# An antibody Fv against a clownfish 3-hydroxyacyl-CoA dehydrogenase-like protein

Target sequence: MAAATRLISRLTLVTGGGSGIGRAVCQRFASEGASVVVADVSEESANETLGSLSGDLRGQVHMAAVVDVSSKESIKKLVTSIQV

Starting Fv: VH: DVQLQESGPSLVKPSQTLSLTCSVTGDFVFIPYVSWIRKFPGNRLEYMGYVSFDGITRYNPSLKSRISITRDTSKNQYYLDLNSVTTEDTATYYCANYAFQYWGQGTLVTVSA VL: DIVLTQSPATLSVTPGNSVSLSCRASQSVRNLFHWYQQKSHESPRLLIKYNSVLLSGIPSRFSGSGSGTDFTLSINSVETEDFGMYFCQQRKKSPYTFGGGTKLEIK

Predicted structure:
């Protein structure tokens, strides 16, 4: 039986991904095969989440985006900048 | 794949401003920020700072009064300005993506009278 | 700033032998830690990210170990192409400082 394709080849964006529920979501998405953009205002928190993510076995590329997650304009720029 | 390439003058006189451009090309998904790093004679690497996709900058405190990193997103170009240079700023200057997986070839800048 | 201290400064080795390079951080950086190789006249090359993850195309003779403040890059059976400079870098917080480097040279 062939394995199901979950989030492989998907690039996901998680706002507030540097801590709390957002961090857990990043970890779950990475475990499901996604590449994760960890968006957070705190550079150190985003980096900490980034270091906790799995998935290099599937060629995933995880990255941090330091951004004001409370700014609608900044989040819109981030979404527009991301291409898959 | 992503390609970065530094350009600018190879010789700058003391007290002037060193200005470099990093051009980013290739098949890439997203570059959250671009960093500038320099390598001194004697093989010491110094992280200089970055500018994010959204214009946020973070600078090495040792350079804070002299450094400016900016960008032009329409051209995928990133700029380093270093003011009031001295001979101690002679180095090979690199730009690199946020993950430091892709580096430019580097450009040697000599500061000399 | 987080200070990274690499040792030794120079390491002479005969091809075929194994070596270990040390990097110590002034405070814990967890696994937010990278290793780079730089050969003469080339740009730095990321070898290992997050202490233990080899980049695509990096030979399996390279490995990273340690955690927190003490990190080791191991090269099993050094080949002639491995000679050059090796740098560690912390990525916990800006400025993302580098170690002073270890020069790996032929004995």
């Amino acid at each position: 039986m062939a394995a199901a394709t979950r989030l492989i080849s998907r690039l996901t964006l998680v706002t507030g991904g540097g801590s709390g529920i957002g961090r857990a979501v990043c970890q779950r998405f990475a475990s499901e095969g996604a590449s994760v953009v960890v968006a957070d205002v705190s550079e150190e928190s985003a980096n900490e989440t980034l270091g906790s993510l799995s998935g290099d076995l599937r060629g995933q590329v995880h990255m941090a985006a330091v951004v004001d997650v409370s700014s609608k304009e900044s989040i819109k720029k981030l979404v527009t900048s991301i291409q898959v | 794949d992503v390609q970065l390439q530094e350009s600018g003058p190879s010789l700058v006189k003391p007290s002037q401003t060193l200005s470099l451009t990093c051009s980013v090309t290739g098949d890439f998904v997203f570059i959250p920020y671009v960093s500038w790093i320099r390598k001194f004679p004697g093989n010491r690497l110094e992280y200089m700072g970055y500018v994010s996709f959204d214009g946020i900058t973070r600078y090495n405190p040792s350079l804070k009064s002299r450094i400016s990193i900016t960008r032009d997103t329409s051209k995928n170009q990133y700029y380093l300005d270093l003011n009031s240079v001295t001979t101690e700023d002679t180095a090979t200057y690199y730009c690199a993506n946020y993950a430091f997986q892709y580096w430019g070839q580097g450009t040697l800048v000599t500061v000399s009278a | 700033d987080i200070v990274l201290t690499q040792s030794p400064a120079t390491l002479s080795v005969t091809p075929g032998n194994s070596v270990s390079l040390s990097c110590r951080a002034s405070q814990s950086v967890r696994n937010l830690f990278h290793w780079y190789q730089q050969k003469s006249h080339e740009s730095p090359r990321l070898l290992i990210k997050y202490n233990s993850v080899l980049l695509s195309g990096i030979p399996s003779r390279f490995s990273g170990s340690g955690s927190g403040t003490d990190f080791t890059l191991s090269i099993n059976s050094v080949e002639t192409e491995d000679f050059g400079m090796y740098f560690c870098q912390q990525r916990k917080k800006s400025p993302y400082t580098f170690g002073g480097g270890t020069k790996l040279e032929i004995k």

The target sequence comes from (3R)-3-hydroxyacyl-CoA dehydrogenase-like isoform X1 of Amphiprion ocellaris. The site includes a helix bearing E43, E44, N47, E48, L50 and G51, strands carrying L11, V37 and M63 to V66, and another helix bearing K77, L78 and S81, followed by a short tail.

Binder residues are marked VH or VL and numbered sequentially along each chain; unmarked residues belong to the target. Each round is compared with the baseline, the best design so far. All structures and binding effects here come from calculation rather than experiment.

## The CDR3 loops and CDR-H1

Round 1 combines VH Y98N with VL Y96K, and the predicted effect is negative. VH Y98 rests against L50 and M63, whereas asparagine only grazes M63 and A64. VL Y96 hydrogen-bonds to E43 and N47, while lysine forms a salt bridge with E43 alone. Nearby, VL K92 loses its salt bridge to E44. Either substitution could be responsible, and neither is kept.

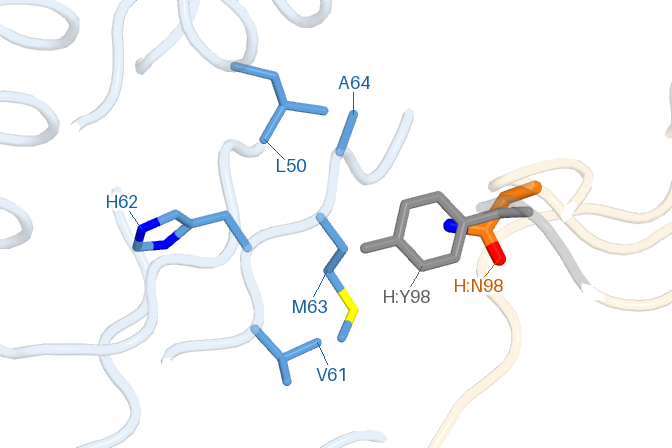
VH Y98N near target L50, M63 and A64, with the old side chain gray, the new one orange and target residues blue. These views use one predicted model apiece and draw its polar contacts as dashes; a bond that most other predictions lack is treated as absent in the text.

In round 2, VH F30P is expected to give a stronger binder. Phenylalanine lies against M63, L78, S81 and I82. Proline instead meets L11, V61 and M63 and makes a main-chain hydrogen bond with Q83, while VH I31 takes up contact with M63 and L78. Proline's ring restricts the backbone and may favor a loop shape that fits this nonpolar patch. This design becomes the baseline.

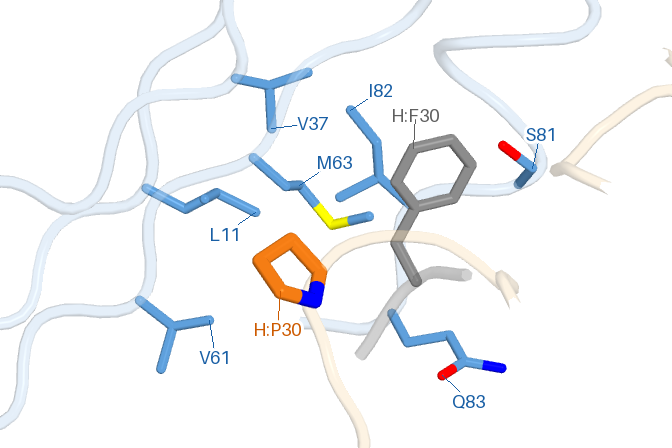
VH F30P with target L11, V61, M63 and Q83.

## Around target E43

Round 3 tries VH R58Y, which is expected to hurt badly. Arginine forms a salt bridge with E43, which neutral tyrosine cannot replace. Losing that charge pair is a plausible cause, but the variant's placement on the target is too uncertain to interpret. Arginine stays.

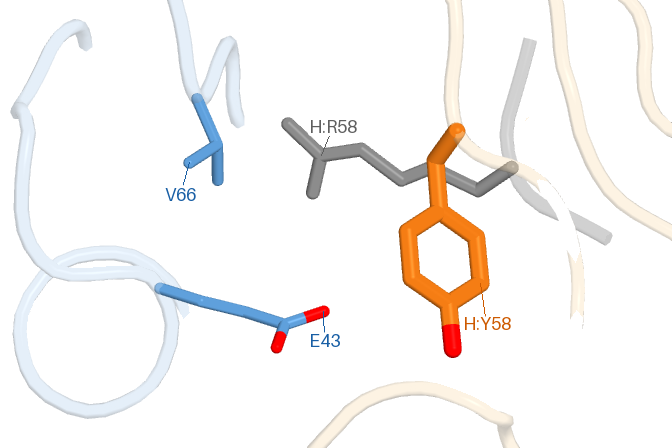
VH R58Y beside target E43 and V66.

With VL S94F, round 4 yields a weaker predicted binder. The serine's backbone hydrogen-bonds to E43, whereas phenylalanine finds no consistent partner. The distant bond between VH P30 and Q83 also disappears. These local contacts do not explain so remote a change, and the baseline stands.

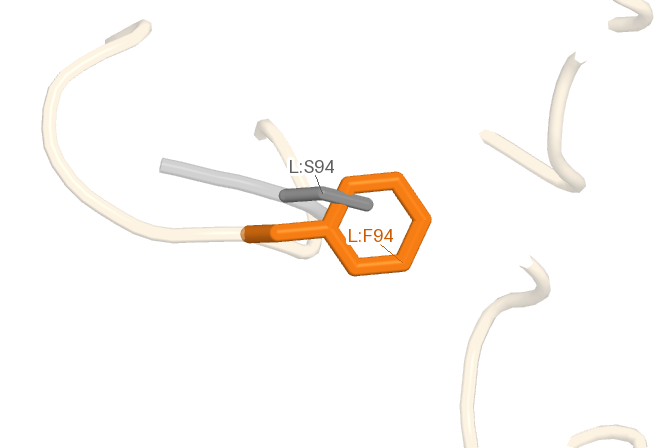
VL S94F, with the old binder overlaid on the new pose.

## The surface around target M63 and L78

Round 5 introduces VH Y33D, and the predicted effect is strongly negative. Tyrosine covers part of M63, but aspartate makes no lasting contact, and VH P30 loses L11, V61 and its bond to Q83. A short, charged side chain is probably a poor partner for methionine's nonpolar surface. The substitution is dropped.

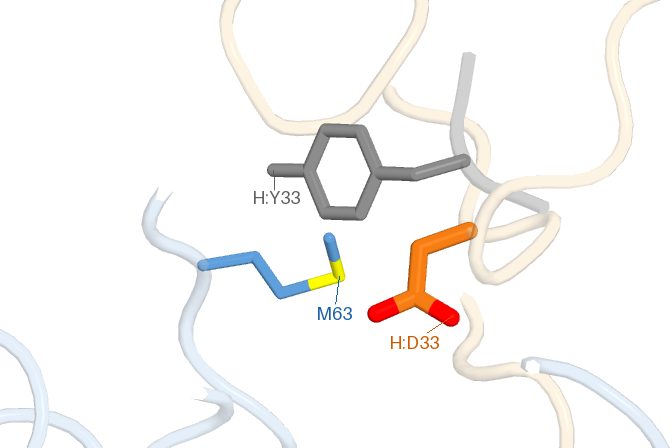
VH Y33D next to target M63.

VH F53L, in round 6, is expected to make a much weaker binder. Phenylalanine spans V67, K77, L78 and S81, while leucine reaches only L78 and S81. VH P30 again loses its bond to Q83. Both side chains are hydrophobic, so the breadth of the flat ring seems to matter. Phenylalanine is retained.

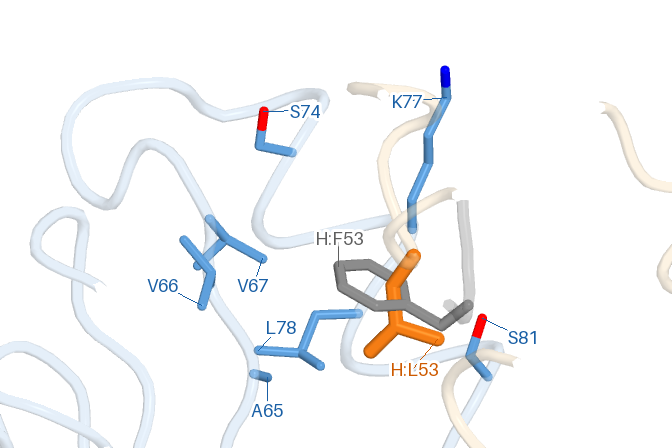
VH F53L among target V67, K77, L78 and S81.

Round 7 pairs VH I31Y with VL S94N and is expected to hurt. Isoleucine bridges M63 and L78, but tyrosine keeps only M63. In VL, asparagine merely brushes E43, without the serine's backbone bond. The link between VH P30 and Q83 also goes. The cost cannot be divided between the substitutions, and both are discarded.

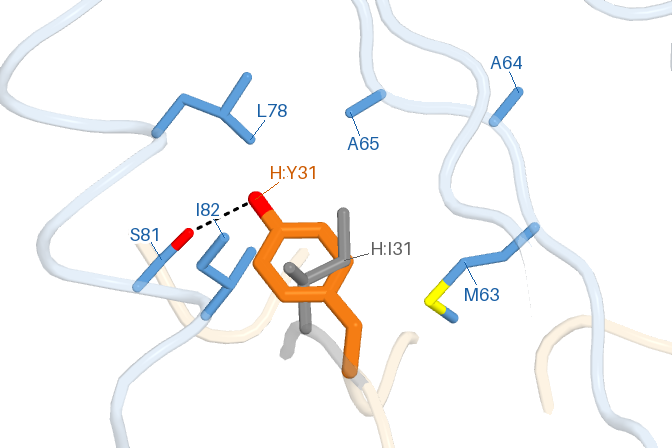
VH I31Y near target M63 and L78.

For VH Y98F in round 8, the predicted effect is large and negative. In this baseline, tyrosine touches L50, M63 and A64 and hydrogen-bonds to the A64 backbone. Phenylalanine, lacking the hydroxyl, loses that bond and the M63 contact. The Fv settles in a different position, with VH P30 parted from L11, V61 and Q83. The hydroxyl may help locate the ring, and tyrosine stays.

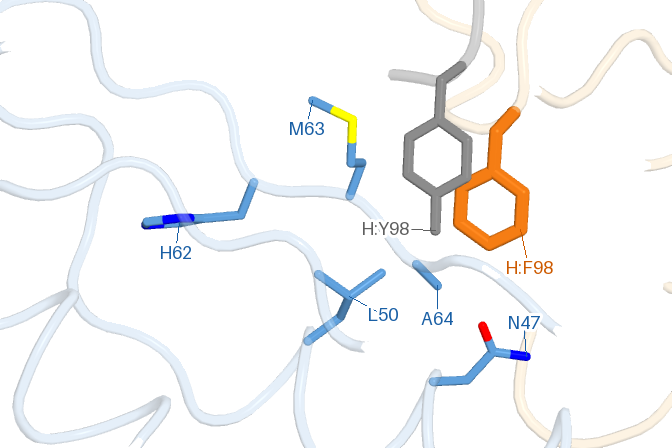
VH Y98F with target L50, M63 and A64.

## Target G51 and Q83

Round 9 makes VL Y50T, which is expected to weaken binding greatly. Tyrosine lies over G51, where the absence of a side chain leaves room for a ring. Threonine keeps that contact and adds a hydrogen bond to the G51 backbone, but the Fv moves and VH I31 leaves M63 and L78. The new bond apparently cannot offset the poorer overall fit, so the baseline is unchanged.

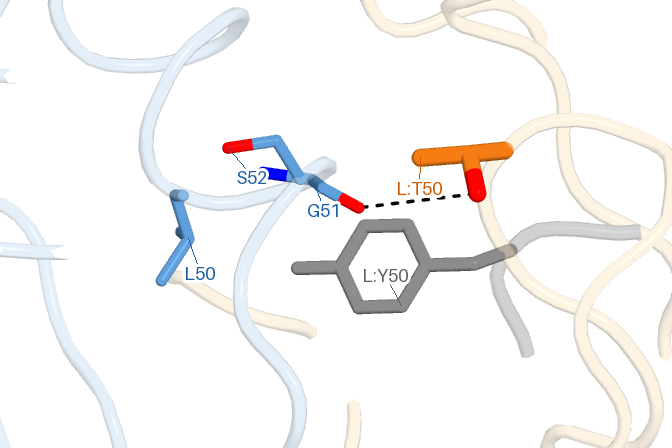
VL Y50T beside target L50, G51 and S52.

In round 10, the predicted effect of VH F28L is positive. Phenylalanine only skims Q83, whereas the leucine residue hydrogen-bonds to it through its backbone. VH P30 gains V37, and VL Y50 gains L50. Leucine's side chain shows no contact of its own, so it may act by letting the loop settle. It joins the baseline.

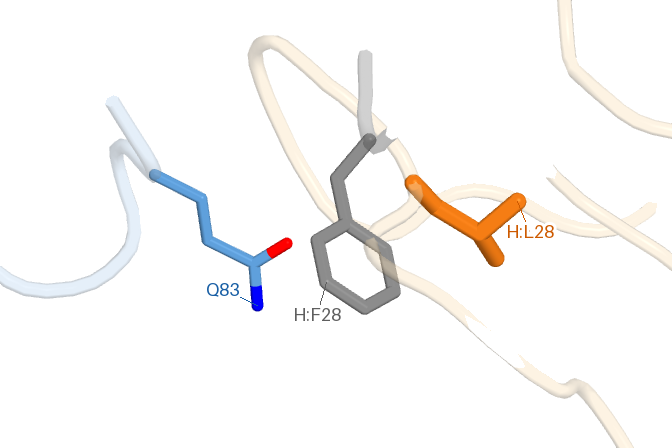
VH F28L next to target Q83.

VH P30L, the substitution in round 11, is expected to hurt severely. Proline contacts L11, V37 and M63 and bonds to the Q83 backbone. Leucine meets only V61 and M63, and VH I31 loses V37, M63 and L78. As with the original phenylalanine, hydrophobic bulk does not seem to replace proline's control of loop shape. Proline remains.

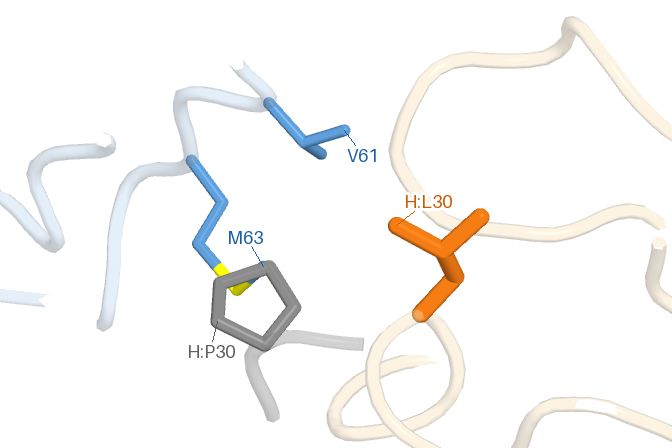
VH P30L near target V61 and M63, with the old binder overlaid on the new pose.

## The acidic helix and the nonpolar patch

Round 12 tests VL Y96G and gives a far weaker predicted binder. Tyrosine's hydroxyl can both donate and accept hydrogen bonds, which suits its partners E43 and N47. Glycine reaches neither, and VH P30 loses V37 and its bond to Q83. Removing the ring probably also leaves a gap. The substitution is rejected.

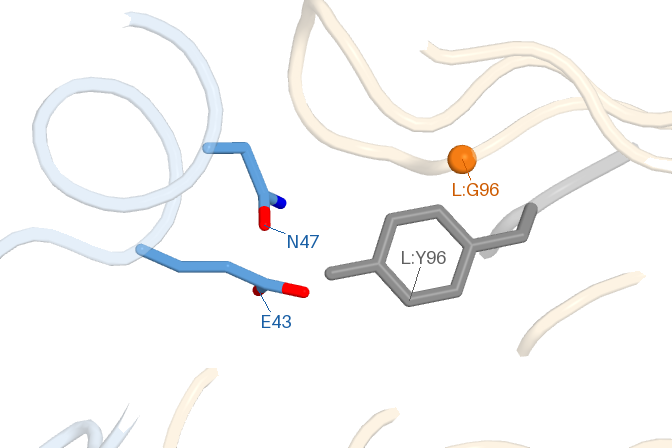
VL Y96G with target E43 and N47.

Together, VH V29A and VL L32N in round 13 have a strongly negative predicted effect. Valine sits against Q83, while alanine only brushes V61. Leucine covers N47 and E48, while asparagine hardly reaches N47. The hydrogen bonds from VH Y50 to E43 and from VL K92 to N47 vanish too. Both substitutions shed nonpolar surface, but their shares are unknown. Neither is carried forward.

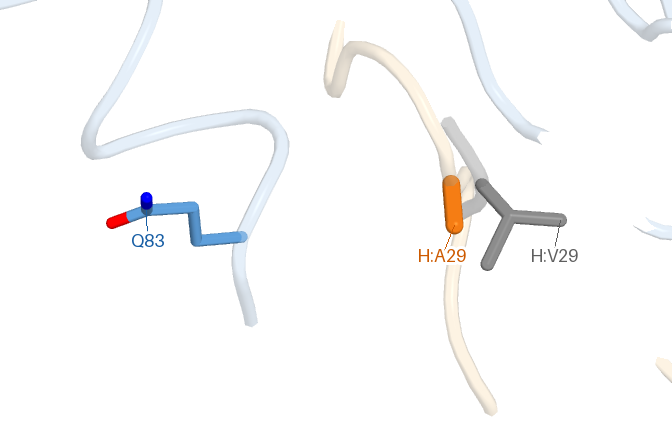
VH V29A beside target Q83.

Round 14 combines VH Y98F with VL R30Y, and a much weaker binder is expected. In the baseline, VH Y98 contacts L50 and M63 and bonds to A64, while VL R30 lightly touches E48. The variant cannot be placed reliably, so its contacts are unknown. Given round 8, VH Y98F could account for the loss, leaving the role of VL R30Y open. The baseline holds.

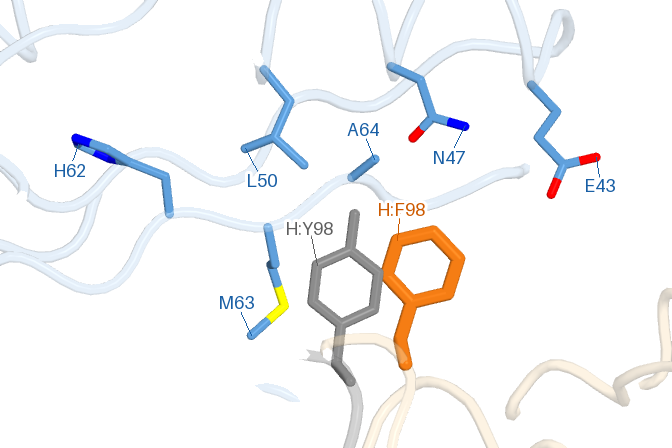
VH Y98F amid target L50, M63 and A64.

## CDR-H1 and the target's tail

Round 15 brings VH V29D with VL F33L, a pairing expected to help. Valine rests on Q83, whereas the aspartate residue touches M63 and hydrogen-bonds to Q83 through its backbone. VH D27 gains Q83 and VH I31 gains I82. Neither side chain at VL 33 engages the target consistently, although an indirect effect is possible. CDR-H1 appears better seated, but neither substitution can be credited alone. Both enter the baseline.

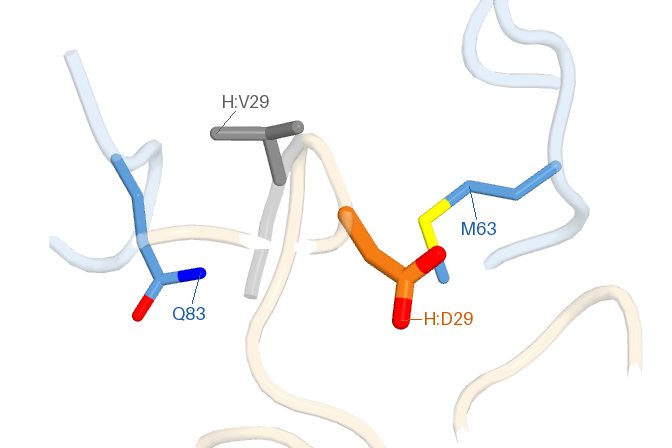
VH V29D with target M63 and Q83.

In round 16, VH D29N with VH P30V is expected to hurt greatly. Asparagine only skirts I82, Q83 and V84, without the aspartate's M63 contact or backbone bond. Valine keeps M63 but loses proline's contacts with L11, V37 and V61 and its bond to Q83. This fits a structural role for proline, though the lost charge may also contribute. Both are dropped.

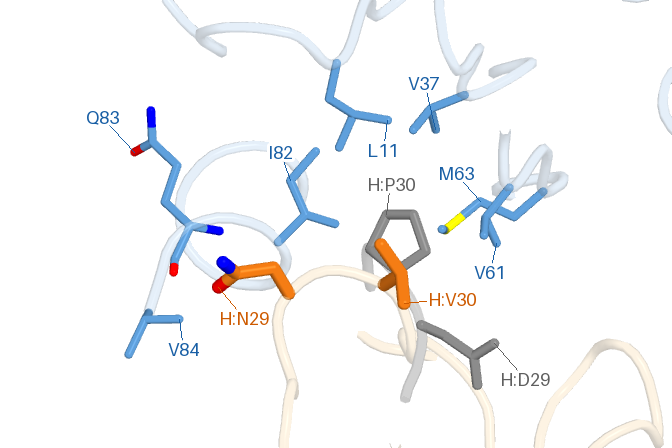
VH D29N and VH P30V near target L11, V37, V61, M63 and Q83.

## CDR-H3 and CDR-L3

Round 17 makes VH Y98N alone, and the predicted effect is negative. Asparagine touches M63 but lacks tyrosine's L50 contact and A64 bond, probably because it is too short. New hydrogen bonds from VL S94 to E43 do not make up the difference. The contacts leave unclear why this costs less than phenylalanine did on an earlier baseline. Tyrosine is kept.

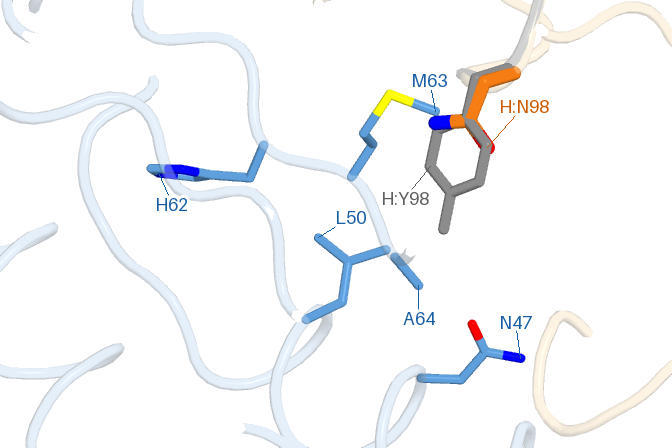
VH Y98N with target L50, M63 and A64.

With VL S94Y in round 18, predicted binding is essentially unchanged. Serine and tyrosine both just graze E43, and VL K92 loses some contact with E44. An aromatic ring evidently can fit here, so bulk alone is unlikely to explain round 4, whose baseline differed. Serine stays.

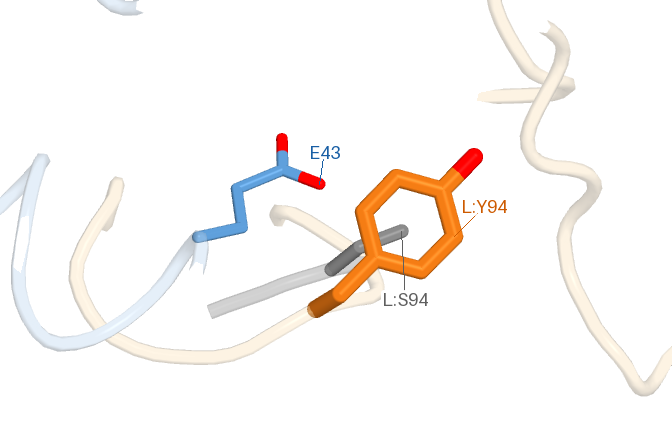
VL S94Y beside target E43.

## The interface as a whole

The best design comes from round 15 and carries VH F28L, VH V29D, VH F30P and VL F33L. It is expected to be a far stronger binder than the starting Fv, and its interface is modelled with confidence.

Best design: VH: DVQLQESGPSLVKPSQTLSLTCSVTGDLDPIPYVSWIRKFPGNRLEYMGYVSFDGITRYNPSLKSRISITRDTSKNQYYLDLNSVTTEDTATYYCANYAFQYWGQGTLVTVSA VL: DIVLTQSPATLSVTPGNSVSLSCRASQSVRNLLHWYQQKSHESPRLLIKYNSVLLSGIPSRFSGSGSGTDFTLSINSVETEDFGMYFCQQRKKSPYTFGGGTKLEIK

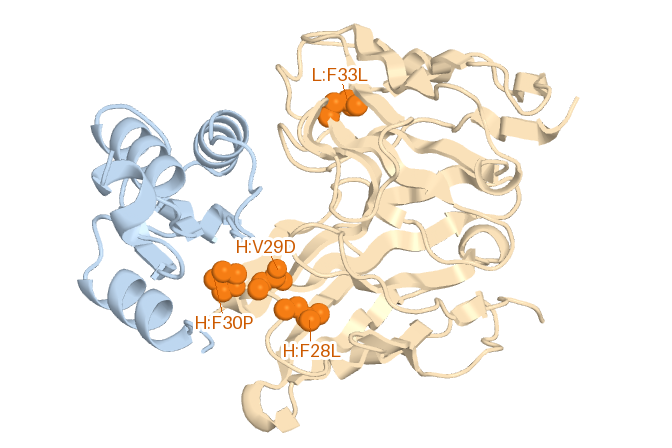
The whole complex, with the target pale blue, the binder pale orange and side chains that differ from the start as orange spheres.

The predictions favor a CDR-H1 that fits the nonpolar patch of L11, V37, V61 and M63 while bonding to Q83 through its backbone. Proline at VH 30 appears central, with isoleucine at VH 31 reaching L78 and I82. Leucine is preferred to phenylalanine at VH 28, while aspartate at VH 29 is supported only alongside VL F33L.

Around that loop, they favor aromatic side chains: VH Y33 on M63, VH F53 across V67, K77, L78 and S81, VL Y50 over L50 and G51, and VH Y98 on L50 and M63 with its hydroxyl bonded to A64. The acidic helix calls for positive charge and hydrogen-bond donors, supplied by VH R58 at E43 and VL Y96 at E43 and N47.

The changes to avoid are shrinking those aromatics, replacing the proline, removing the VH Y98 hydroxyl or the VH R58 charge, and accepting a new local bond at the expense of the wider fit.